Fitting an antibody to a charged, loop-rich site on a SWIM-type domain

This site on a SWIM-type domain-containing protein from Limnoglobus roseus posed a problem of mixed chemistry. Acidic and basic side chains lay among small hydrophobic residues and exposed backbone, mostly in loops. A binder covering such a surface has to replace the hydrogen bonds that these polar groups would otherwise make with water.

Target sequence: MPLPTCGQLAPTLTHKAGRRWAFLPSADAMSPSIGTLTIVQSKRDTVSYGVALEEGQVLFVKLTDGEVYGVTLNHRGQPVKCSCTGYCFKKTCKHCDCTKELLADGVLDAAPAHAA

Starting antibody Fv: VH: QVQLQQSDAELVKPGASVKISCKASGYTFTHHKIHWAKQKPEQGLEWIGYINPGLGIIKYNEKFKGKATLTADKSSSTAYMQLNSLTSEDSAVYFCKRYGLAHWGQGTTLTVSS VL: DIQMTQSPASLSVSVGETVTITCRASENIDDGLAWYQQKQGKSPQLLVYAADELYDGVPSRFSGSGSGTQYSLKINSLQSEDFGSYYCQHYHNLPYTFGGGTRLEIK

The predicted pose of the binder on its target:
């Protein structure tokens, strides 16, 4: 399935080792987006977000409809909640899970003291 | 490496305006906000506000509304702070800093003298 | 607005001594506190964030502690390069505010 903003997913897009997402970085100085996150929800179902940073949050802008989800980071840079309906009921969600993995991979420069 | 290069020191008369620049390099300018702070020797550091150049969000400390105006130029990766209606109370060193606690500009000294 | 009360305002000590600087927040800041060192004529340099996380490259003689409204910076075995000014800052919510500073001078 083609993505609206990136066309091709990063070469590490696989189901192996539990990874169900890919991130395509952007260095476009005219865009707030740090890149495009694509999450595999099922074999035929993916969802893609433009990812941006704002005051203690990681913002996920859904590419199909423009809906915005915010993952709140604590003062140590760790995800602690999300504005999505799934988090409101289950206290876990794909946005928080992906944020943790992106931070662990060094993809996000969202921690209070990380260098660029 | 992240660098924030500020414009040179200014000596200005009361009632004038000044525009201080902060040129960012070593990262993608539109990915992070730029904060501004004022430092006077006897009064310490004060947060002025921030601009998120990518999202176009600007927030001010209420104390500095009307005094400071924050702007950014994406094409030159430069943030600006304009200070209006200058008085001797505006004499200070002004810093820009990127989001994240570690990346500060070198400071710009403003002297307002009659 | 959250006020940060930093003490002492100044301190005269000898190399090798241990120094403790404190900051009190007027309300809970949930470990959203940073410590900076500033040499005269220079920009602030980050030492500690999140109350107790030592920034990369900062010597281990520096440490932060505290929670809620009470926070401290400790410098063990003071070195000659540690003289200068120290500031706390909360980053819990806007507006961010700083402590009044501590000037650390050689005795």
């Amino acid at each position: 399935m083609p993505l609206p903003t990136c066309g091709q997913l990063a070469p590490t897009l696989t189901h192996k080792a539990g990874r169900r997402w890919a991130f395509l970085p952007s260095a476009d100085a005219m865009s707030p987006s740090i890149g495009t996150l694509t999450i595999v929800q099922s074999k035929r179902d993916t969802v893609s977000y433009g990812v941006a940073l704002e005051e203690g949050q990681v913002l996920f802008v859904k590419l199909t409809d423009g809906e915005v989800y915010g993952v709140t980071l604590n003062h140590r840079g760790q995800p602690v909640k999300c504005s999505c309906t799934g988090y409101c009921f289950k206290k876990t969600c794909k946005h928080c899970d992906c944020t943790k993995e992106l931070l662990a991979d060094g993809v996000l420069d969202a921690a209070p003291a990380h260098a660029a | 490496q992240v660098q924030l290069q500020q414009s040179d020191a200014e000596l200005v008369k009361p009632g004038a305006s000044v525009k201080i620049s902060c040129k960012a390099s070593g990262y993608t300018f539109t990915h992070h906000k730029i904060h501004w702070a004022k430092q006077k020797p006897e009064q310490g550091l004060e947060w002025i506000g921030y601009i998120n150049p990518g999202l176009g969000i600007i927030k001010y400390n209420e104390k500095f509304k009307g005094k400071a105006t924050l702007t950014a130029d994406k094409s030159s990766s430069t943030a600006y702070m304009q200070l209006n209606s200058l008085t001797s109370e505006d004499s200070a060193v002004y810093f820009c800093k990127r989001y994240g606690l570690a990346h500060w500009g070198q400071g710009t000294t403003l002297t307002v003298s009659s | 607005d959250i006020q940060m009360t930093q003490s002492p305002a100044s301190l005269s000590v000898s190399v090798g001594e241990t120094v403790t600087i404190t900051c009190r927040a007027s309300e809970n800041i949930d470990d959203g506190l940073a410590w900076y060192q500033q040499k005269q004529g220079k920009s602030p340099q980050l030492l500690v964030y999140a109350a107790d996380e030592l920034y990369d490259g900062v010597p281990s003689r520096f440490s932060g502690s505290g929670s809620g409204t009470q926070y401290s910076l400790k410098i063990n075995s003071l070195q000659s390069e540690d003289f200068g000014s120290y500031y706390c800052q909360h980053y819990h919510n806007l507006p961010y505010t700083f402590g009044g500073g501590t000037r650390l001078e050689i005795k």

Every structure and outcome here came from computation, and none was measured in an experiment. The prefixes H: and L: mark the antibody's heavy and light chains, and target residues have no prefix. Numbering is sequential along each chain and follows no antibody scheme.

In the starting design, which was the first lead, the heavy chain met the target around Ala29 to Ile34 and at the acidic Glu54, Glu55 and Asp109. The light chain covered His75 and Arg76, and both chains touched the target's C-terminal tail.

1. The first candidate combined H:Ile57→Val with H:Arg98→Lys and was predicted to impair binding. In the lead, H:Ile57 of CDR-H2 rested against Glu54, and H:Arg98 of CDR-H3 formed a salt bridge with Asp109. Both substitutions were conservative, but the new complex was too uncertain to show whether either contact survived.

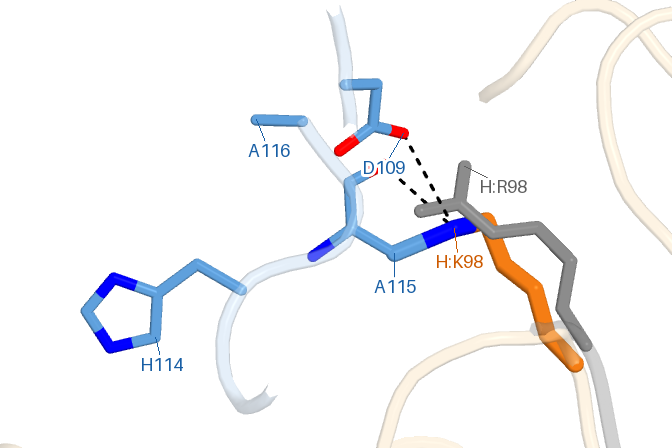
H:Arg98→Lys beside Asp109 and His114 to Ala116, with the old side chain gray, the new one orange and target residues blue. Here and below, any dashes link polar atoms that lie close in one sampled model; a bond that most other predictions lack is treated as absent in the text.

2. Together, L:Tyr91→Asp and L:Tyr96→Val were computed to be strongly unfavorable. Within CDR-L3, L:Tyr91 had hydrogen-bonded to the His75 backbone and lain against His75 and Pro112, while L:Tyr96 had hydrogen-bonded to Glu55. No reliable arrangement emerged, though the shorter replacements plausibly could not reach these partners.

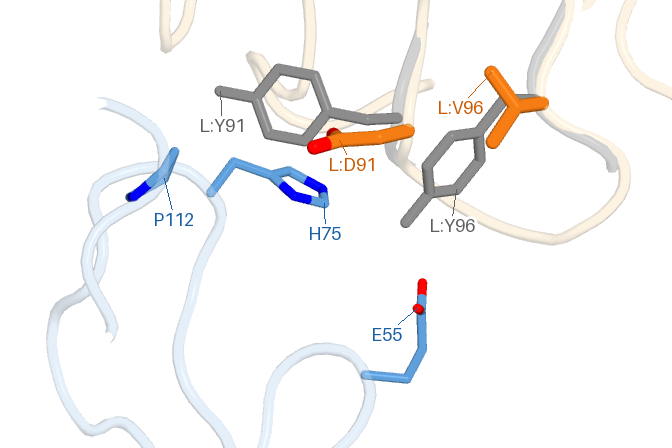
L:Tyr91→Asp and L:Tyr96→Val, laid onto the earlier pose, with Glu55, His75 and Pro112.

3. H:Thr28→Ile and H:Lys33→Arg, both in CDR-H1, were predicted to improve binding greatly. Packing at H:28 shifted from Ala29 to Ala27. The arginine kept the salt bridge to Glu55 and also lay against Glu54, hydrogen-bonding to its backbone. A guanidinium group can engage several acceptors at once, which may explain the gain, although neither substitution was tested alone. This candidate became the current lead.

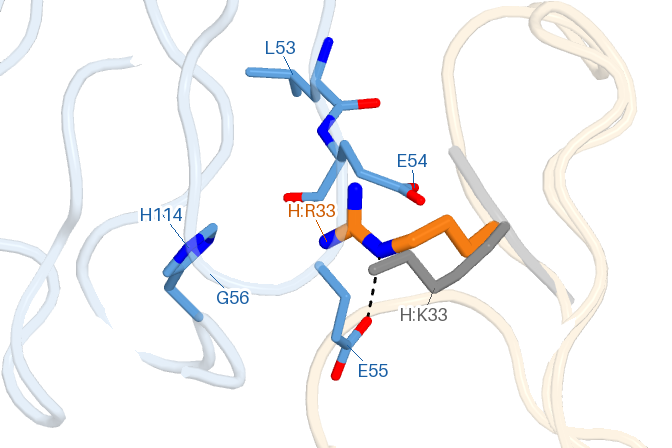
H:Lys33→Arg with Leu53 to Gly56 and His114.

4. Pairing L:Asp30→Pro with L:Tyr91→Gly was predicted to impair binding severely. L:Asp30 in CDR-L1 had only grazed His75, whereas the tyrosine had packed against it and bonded to its backbone. The binder could not be placed with confidence. Proline restricts a backbone and glycine loosens it, so altered loop shapes may have compounded the loss of the ring.

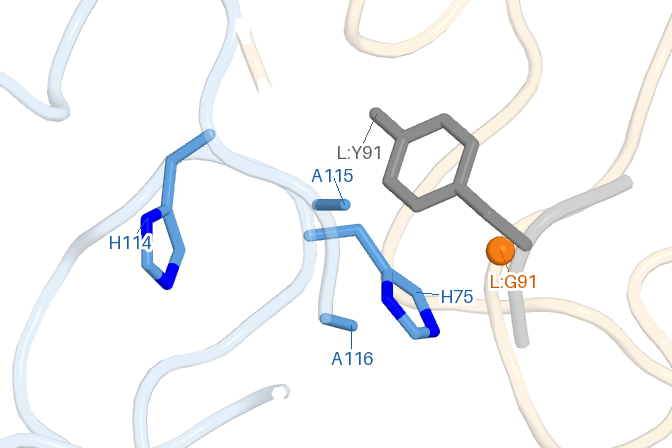
L:Tyr91→Gly, laid onto the earlier pose, with His75 and His114 to Ala116.

5. H:Tyr50→Leu with L:Tyr91→Arg was computed to be unfavorable. In CDR-H2, leucine gave up the tyrosine's hydrogen bond to Glu54 and its packing against both glutamates. L:Arg91 exchanged the His75 contacts for a salt bridge to Glu55 and a hydrogen bond to the Ala115 backbone, while L:His92 lost its bond to His75. The new ion pair apparently did not repay these losses.

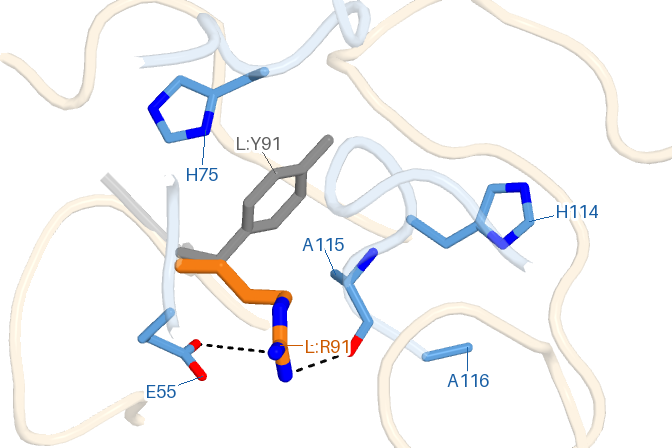
L:Tyr91→Arg with Glu55, His75 and His114 to Ala116.

6. Predicted binding was essentially unchanged by H:Leu101→Arg and L:Ile29→Thr. The CDR-H3 leucine had no consistent contact in the current lead, and arginine merely brushed Asp109. The backbone hydrogen bond from L:29 to His75 disappeared, as did the contacts of H:Tyr99 with Ala110, while H:Lys97 gained packing against Ala116. The contacts did not clearly explain the even result, and neither substitution was kept.

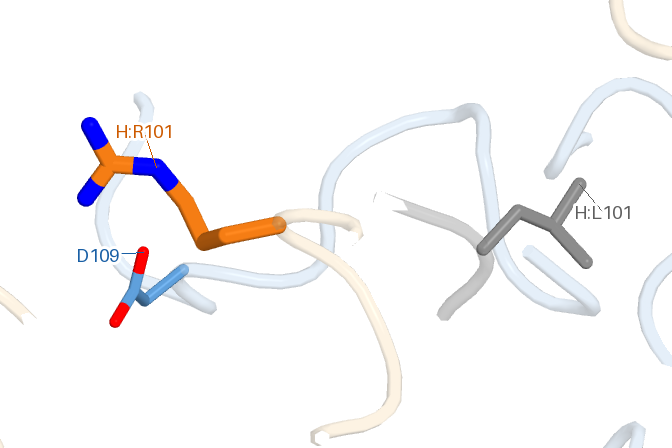
H:Leu101→Arg near Asp109, with the old binder laid onto the new pose.

7. The candidate carrying H:Leu55→Glu and L:Tyr91→Arg was computed to be highly unfavorable, and its geometry was uncertain. H:Leu55 in CDR-H2 had covered Pro32 and Ala52. The same replacement of L:Tyr91 had accompanied a smaller setback in candidate 5, suggesting that a carboxylate suited this nonpolar patch near Glu54 poorly.

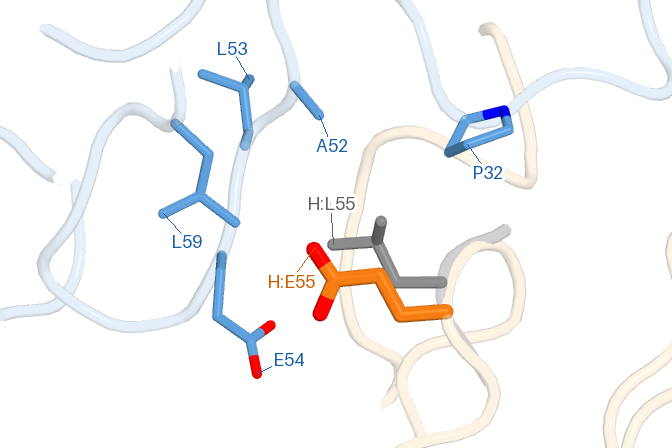
H:Leu55→Glu, laid onto the earlier pose, with Pro32, Ala52, Glu54 and Leu59.

8. H:Leu55→Tyr and H:Tyr99→Asn were computed to be roughly neutral and were not carried forward. The new ring retained Pro32 and Ala52 and extended to Leu59. In CDR-H3, asparagine surrendered the tyrosine's hydrogen bonds to the Asp109 and Ala110 backbone and its packing along the tail, and the H:Arg98 salt bridge also went. Broader hydrophobic coverage and new contacts with Ala116 may have offset those losses.

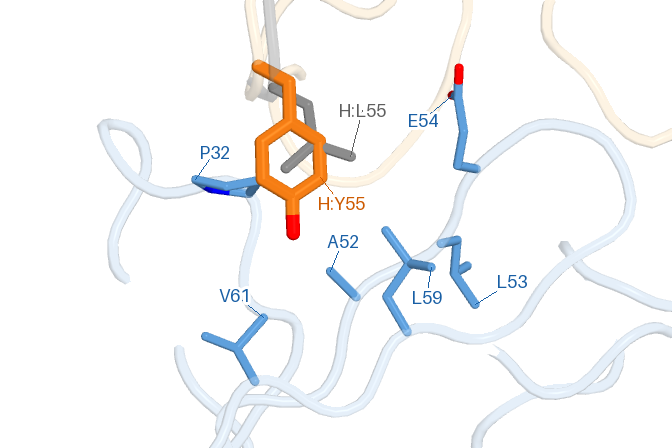
H:Leu55→Tyr with Pro32, Ala52, Leu59 and Val61.

9. Introducing H:Gly54→Trp and L:Ala50→Val was predicted to impair binding greatly. The CDR-H2 glycine had sat just within reach of Pro32, and the CDR-L2 alanine had pressed against Arg76 and bonded to it through its own backbone. Crowding at either small residue was a plausible cause, but no trustworthy structure was available to confirm it.

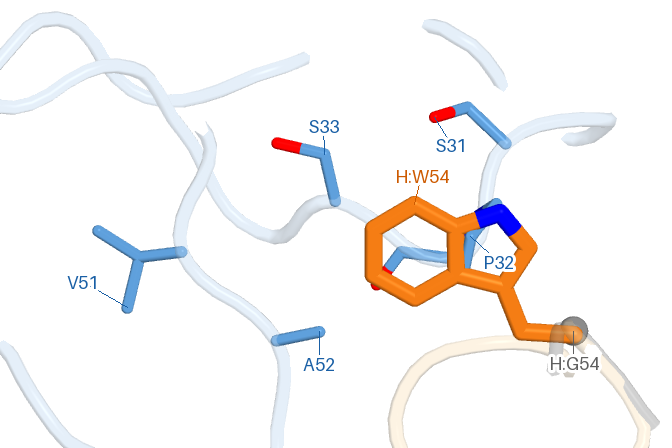
H:Gly54→Trp, laid onto the earlier pose, with Ser31 to Ser33, Val51 and Ala52.

10. L:Asp31→Trp plus L:Tyr91→Met was computed to be very unfavorable, leaving the binder's position unresolved. The first removed a CDR-L1 carboxylate that had paired with Arg76. The second kept hydrophobic bulk near His75 but offered no side-chain donor for its backbone. Either lost polar interaction could have mattered.

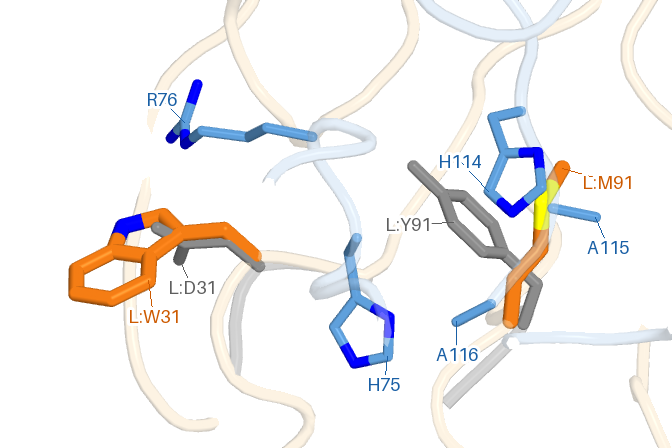
L:Asp31→Trp and L:Tyr91→Met, laid onto the earlier pose, with His75, Arg76 and His114 to Ala116.

11. H:His31→Leu and L:Tyr91→His were predicted to impair binding sharply. H:His31 in CDR-H1 had rested on Ser33 and Ile34 and hydrogen-bonded to the Ser33 backbone, which a leucine side chain cannot do. Histidine at L:91 remained aromatic but had less reach than tyrosine. With no dependable model of the complex, both explanations remained tentative.

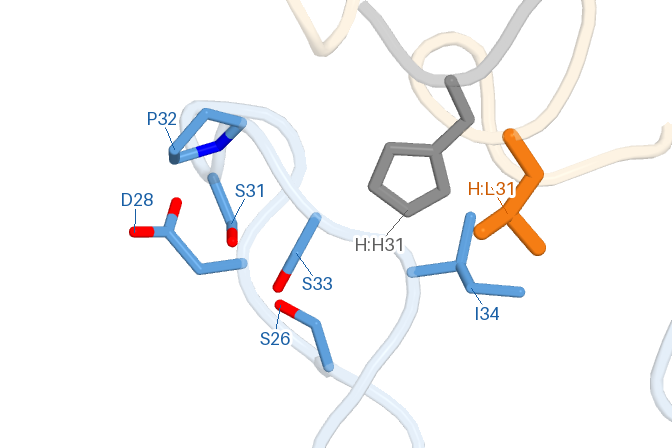
H:His31→Leu with Ser26, Asp28 and Ser31 to Ile34.

12. The combination of H:Leu101→Met and L:Tyr91→Thr was computed to be strongly unfavorable. Methionine, like the leucine before it, made little contact. Threonine only skimmed His75 and Ala115, neighboring L:His92 stopped packing against His75, and H:Tyr99 lost Ala110. Because H:101 had accepted arginine in candidate 6, the loosened hold on His75 seemed the likelier cause.

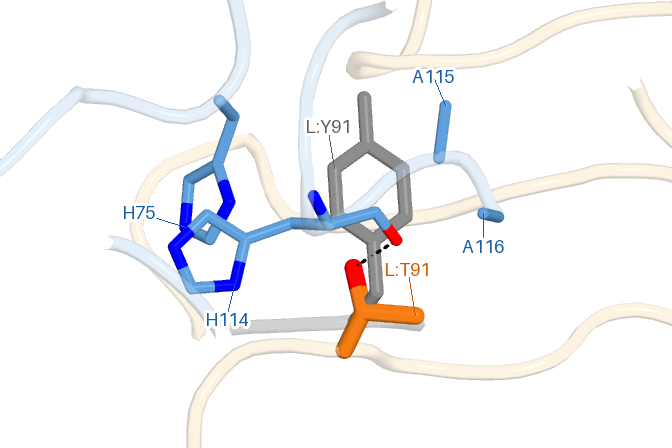
L:Tyr91→Thr with His75 and His114 to Ala116.

13. H:Ile28→Val with L:Ala50→Ser was predicted to impair binding severely. The isoleucine had touched Ala27 and the alanine Arg76, but the replacements could not be located reliably against the target. The earlier contacts did not explain so large an effect from removing one carbon and adding one hydroxyl.

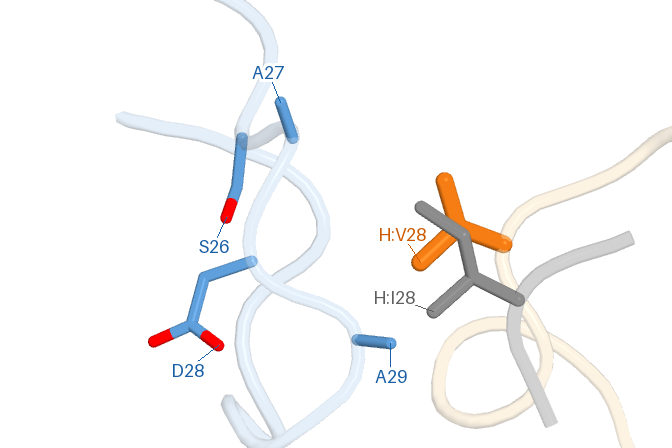
H:Ile28→Val with Ser26 to Ala29.

14. For H:Gly54→Leu and L:Tyr49→His, the computed effect was highly unfavorable, and no clear binding mode emerged. Framework residue L:Tyr49 had lain against Pro112, a contact that a smaller, more polar ring might weaken. As in candidate 9, H:54 may have lacked room for a side chain near Pro32, or needed the backbone angles that glycine allows.

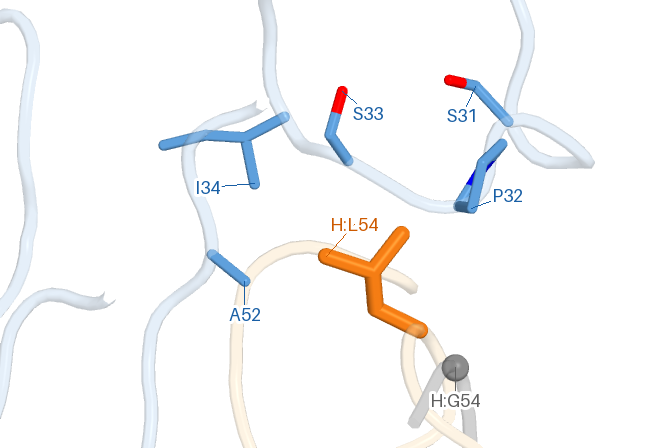
H:Gly54→Leu with Ser31 to Ile34 and Ala52.

15. L:Tyr49→Leu and L:Tyr96→Asp were predicted to impair binding. Leucine preserved the contact with Pro112. Aspartate abandoned the tyrosine's hydrogen bond and packing with Glu55 and engaged His114 instead, while H:Arg33 lost its contacts with Glu54. Repulsion between the new carboxylate and the target's glutamates may have driven this rearrangement.

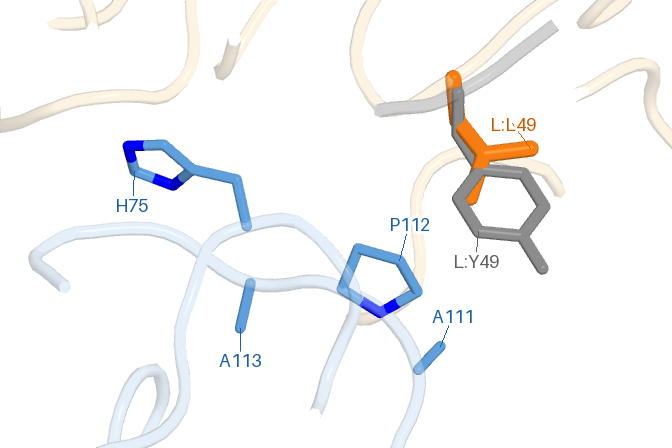
L:Tyr49→Leu with His75 and Ala111 to Ala113.

16. Combining H:Asn52→Asp with L:Tyr49→Trp was computed to be very unfavorable. The CDR-H2 asparagine had hydrogen-bonded to Glu54 and the Leu53 backbone. Aspartate lost both bonds and put a negative charge beside Glu54, and H:Tyr50 came away from both glutamates. Tryptophan spread beyond Pro112 onto Arg76, Ala111 and Ala113, and H:Arg33 gained a salt bridge to Glu54, but exchanging a donor for a repelling charge probably outweighed these additions.

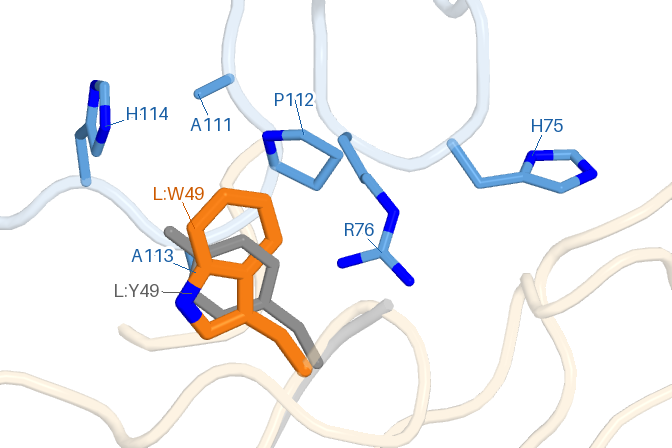
L:Tyr49→Trp with His75, Arg76 and Ala111 to His114.

17. H:His32→Lys and H:Arg33→Ser, neighbors in CDR-H1, were predicted to improve binding. Histidine had simply rested against Asp109, whereas lysine added a salt bridge and a hydrogen bond to its backbone, and H:Arg98 lost its own bridge there. Serine replaced the arginine's broader contacts with a hydrogen bond to Glu55. H:Tyr99 left Ala110 to pack against Glu55 and bond to its backbone, perhaps using space that arginine had vacated. The contributions could not be separated, and both substitutions entered the current lead.

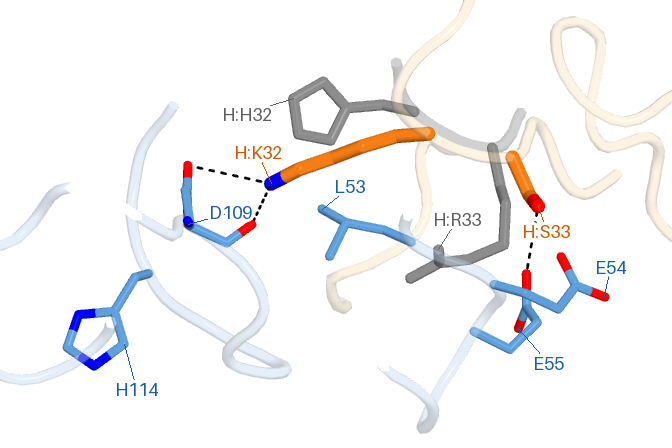
H:His32→Lys and H:Arg33→Ser with Glu54, Glu55, Asp109 and His114.

Candidate 17 was the best design overall. It differed from the start by H:Thr28→Ile, H:His32→Lys and H:Lys33→Ser, the last reached by way of arginine. Its interface was modeled with confidence, and its predicted binding was far better than that of the starting antibody.

Final sequence: VH: QVQLQQSDAELVKPGASVKISCKASGYIFTHKSIHWAKQKPEQGLEWIGYINPGLGIIKYNEKFKGKATLTADKSSSTAYMQLNSLTSEDSAVYFCKRYGLAHWGQGTTLTVSS VL: DIQMTQSPASLSVSVGETVTITCRASENIDDGLAWYQQKQGKSPQLLVYAADELYDGVPSRFSGSGSGTQYSLKINSLQSEDFGSYYCQHYHNLPYTFGGGTRLEIK

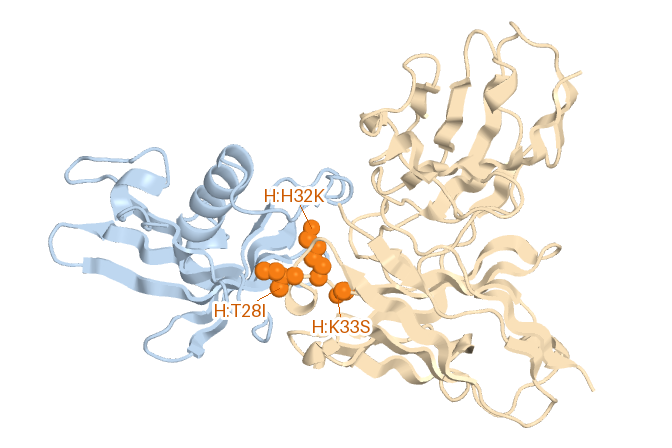
The whole final complex, with the target pale blue, the binder pale orange and the side chains that differ from the start as orange spheres.

Because substitutions always came in pairs, the preferences of single positions remained inferences. Opposite the target's acidic residues, the predictions favored hydrogen-bond donors and a well-placed positive charge: H:Lys32 at Asp109, H:Tyr50 and H:Asn52 at Glu54, and H:Ser33, H:His35 and H:Tyr99 at Glu55. A salt bridge to Glu55 was dispensable in that setting. Along Ala29 to Ile34, they favored packing by H:Ile28 and bonds to the target backbone from the polar H:Thr30 and H:His31, with leucine or possibly tyrosine at H:55 covering Pro32 and Ala52.

On the light chain, the predictions favored keeping L:Tyr91 and L:His92 against His75, and every candidate that replaced L:Tyr91 fared worse. The best design also surrounded Arg76 with the acidic L:Asp31, L:Asp52 and L:Glu53 and the small L:Ala50, while L:Tyr49, L:Tyr55 and H:Leu101 supplied nonpolar surface for Pro112 and Ala113. The predictions argued against bulk at H:Gly54, against enlarging L:Ala50, and against carboxylates at H:52, H:55 or L:96, close to the target's own Glu54 and Glu55.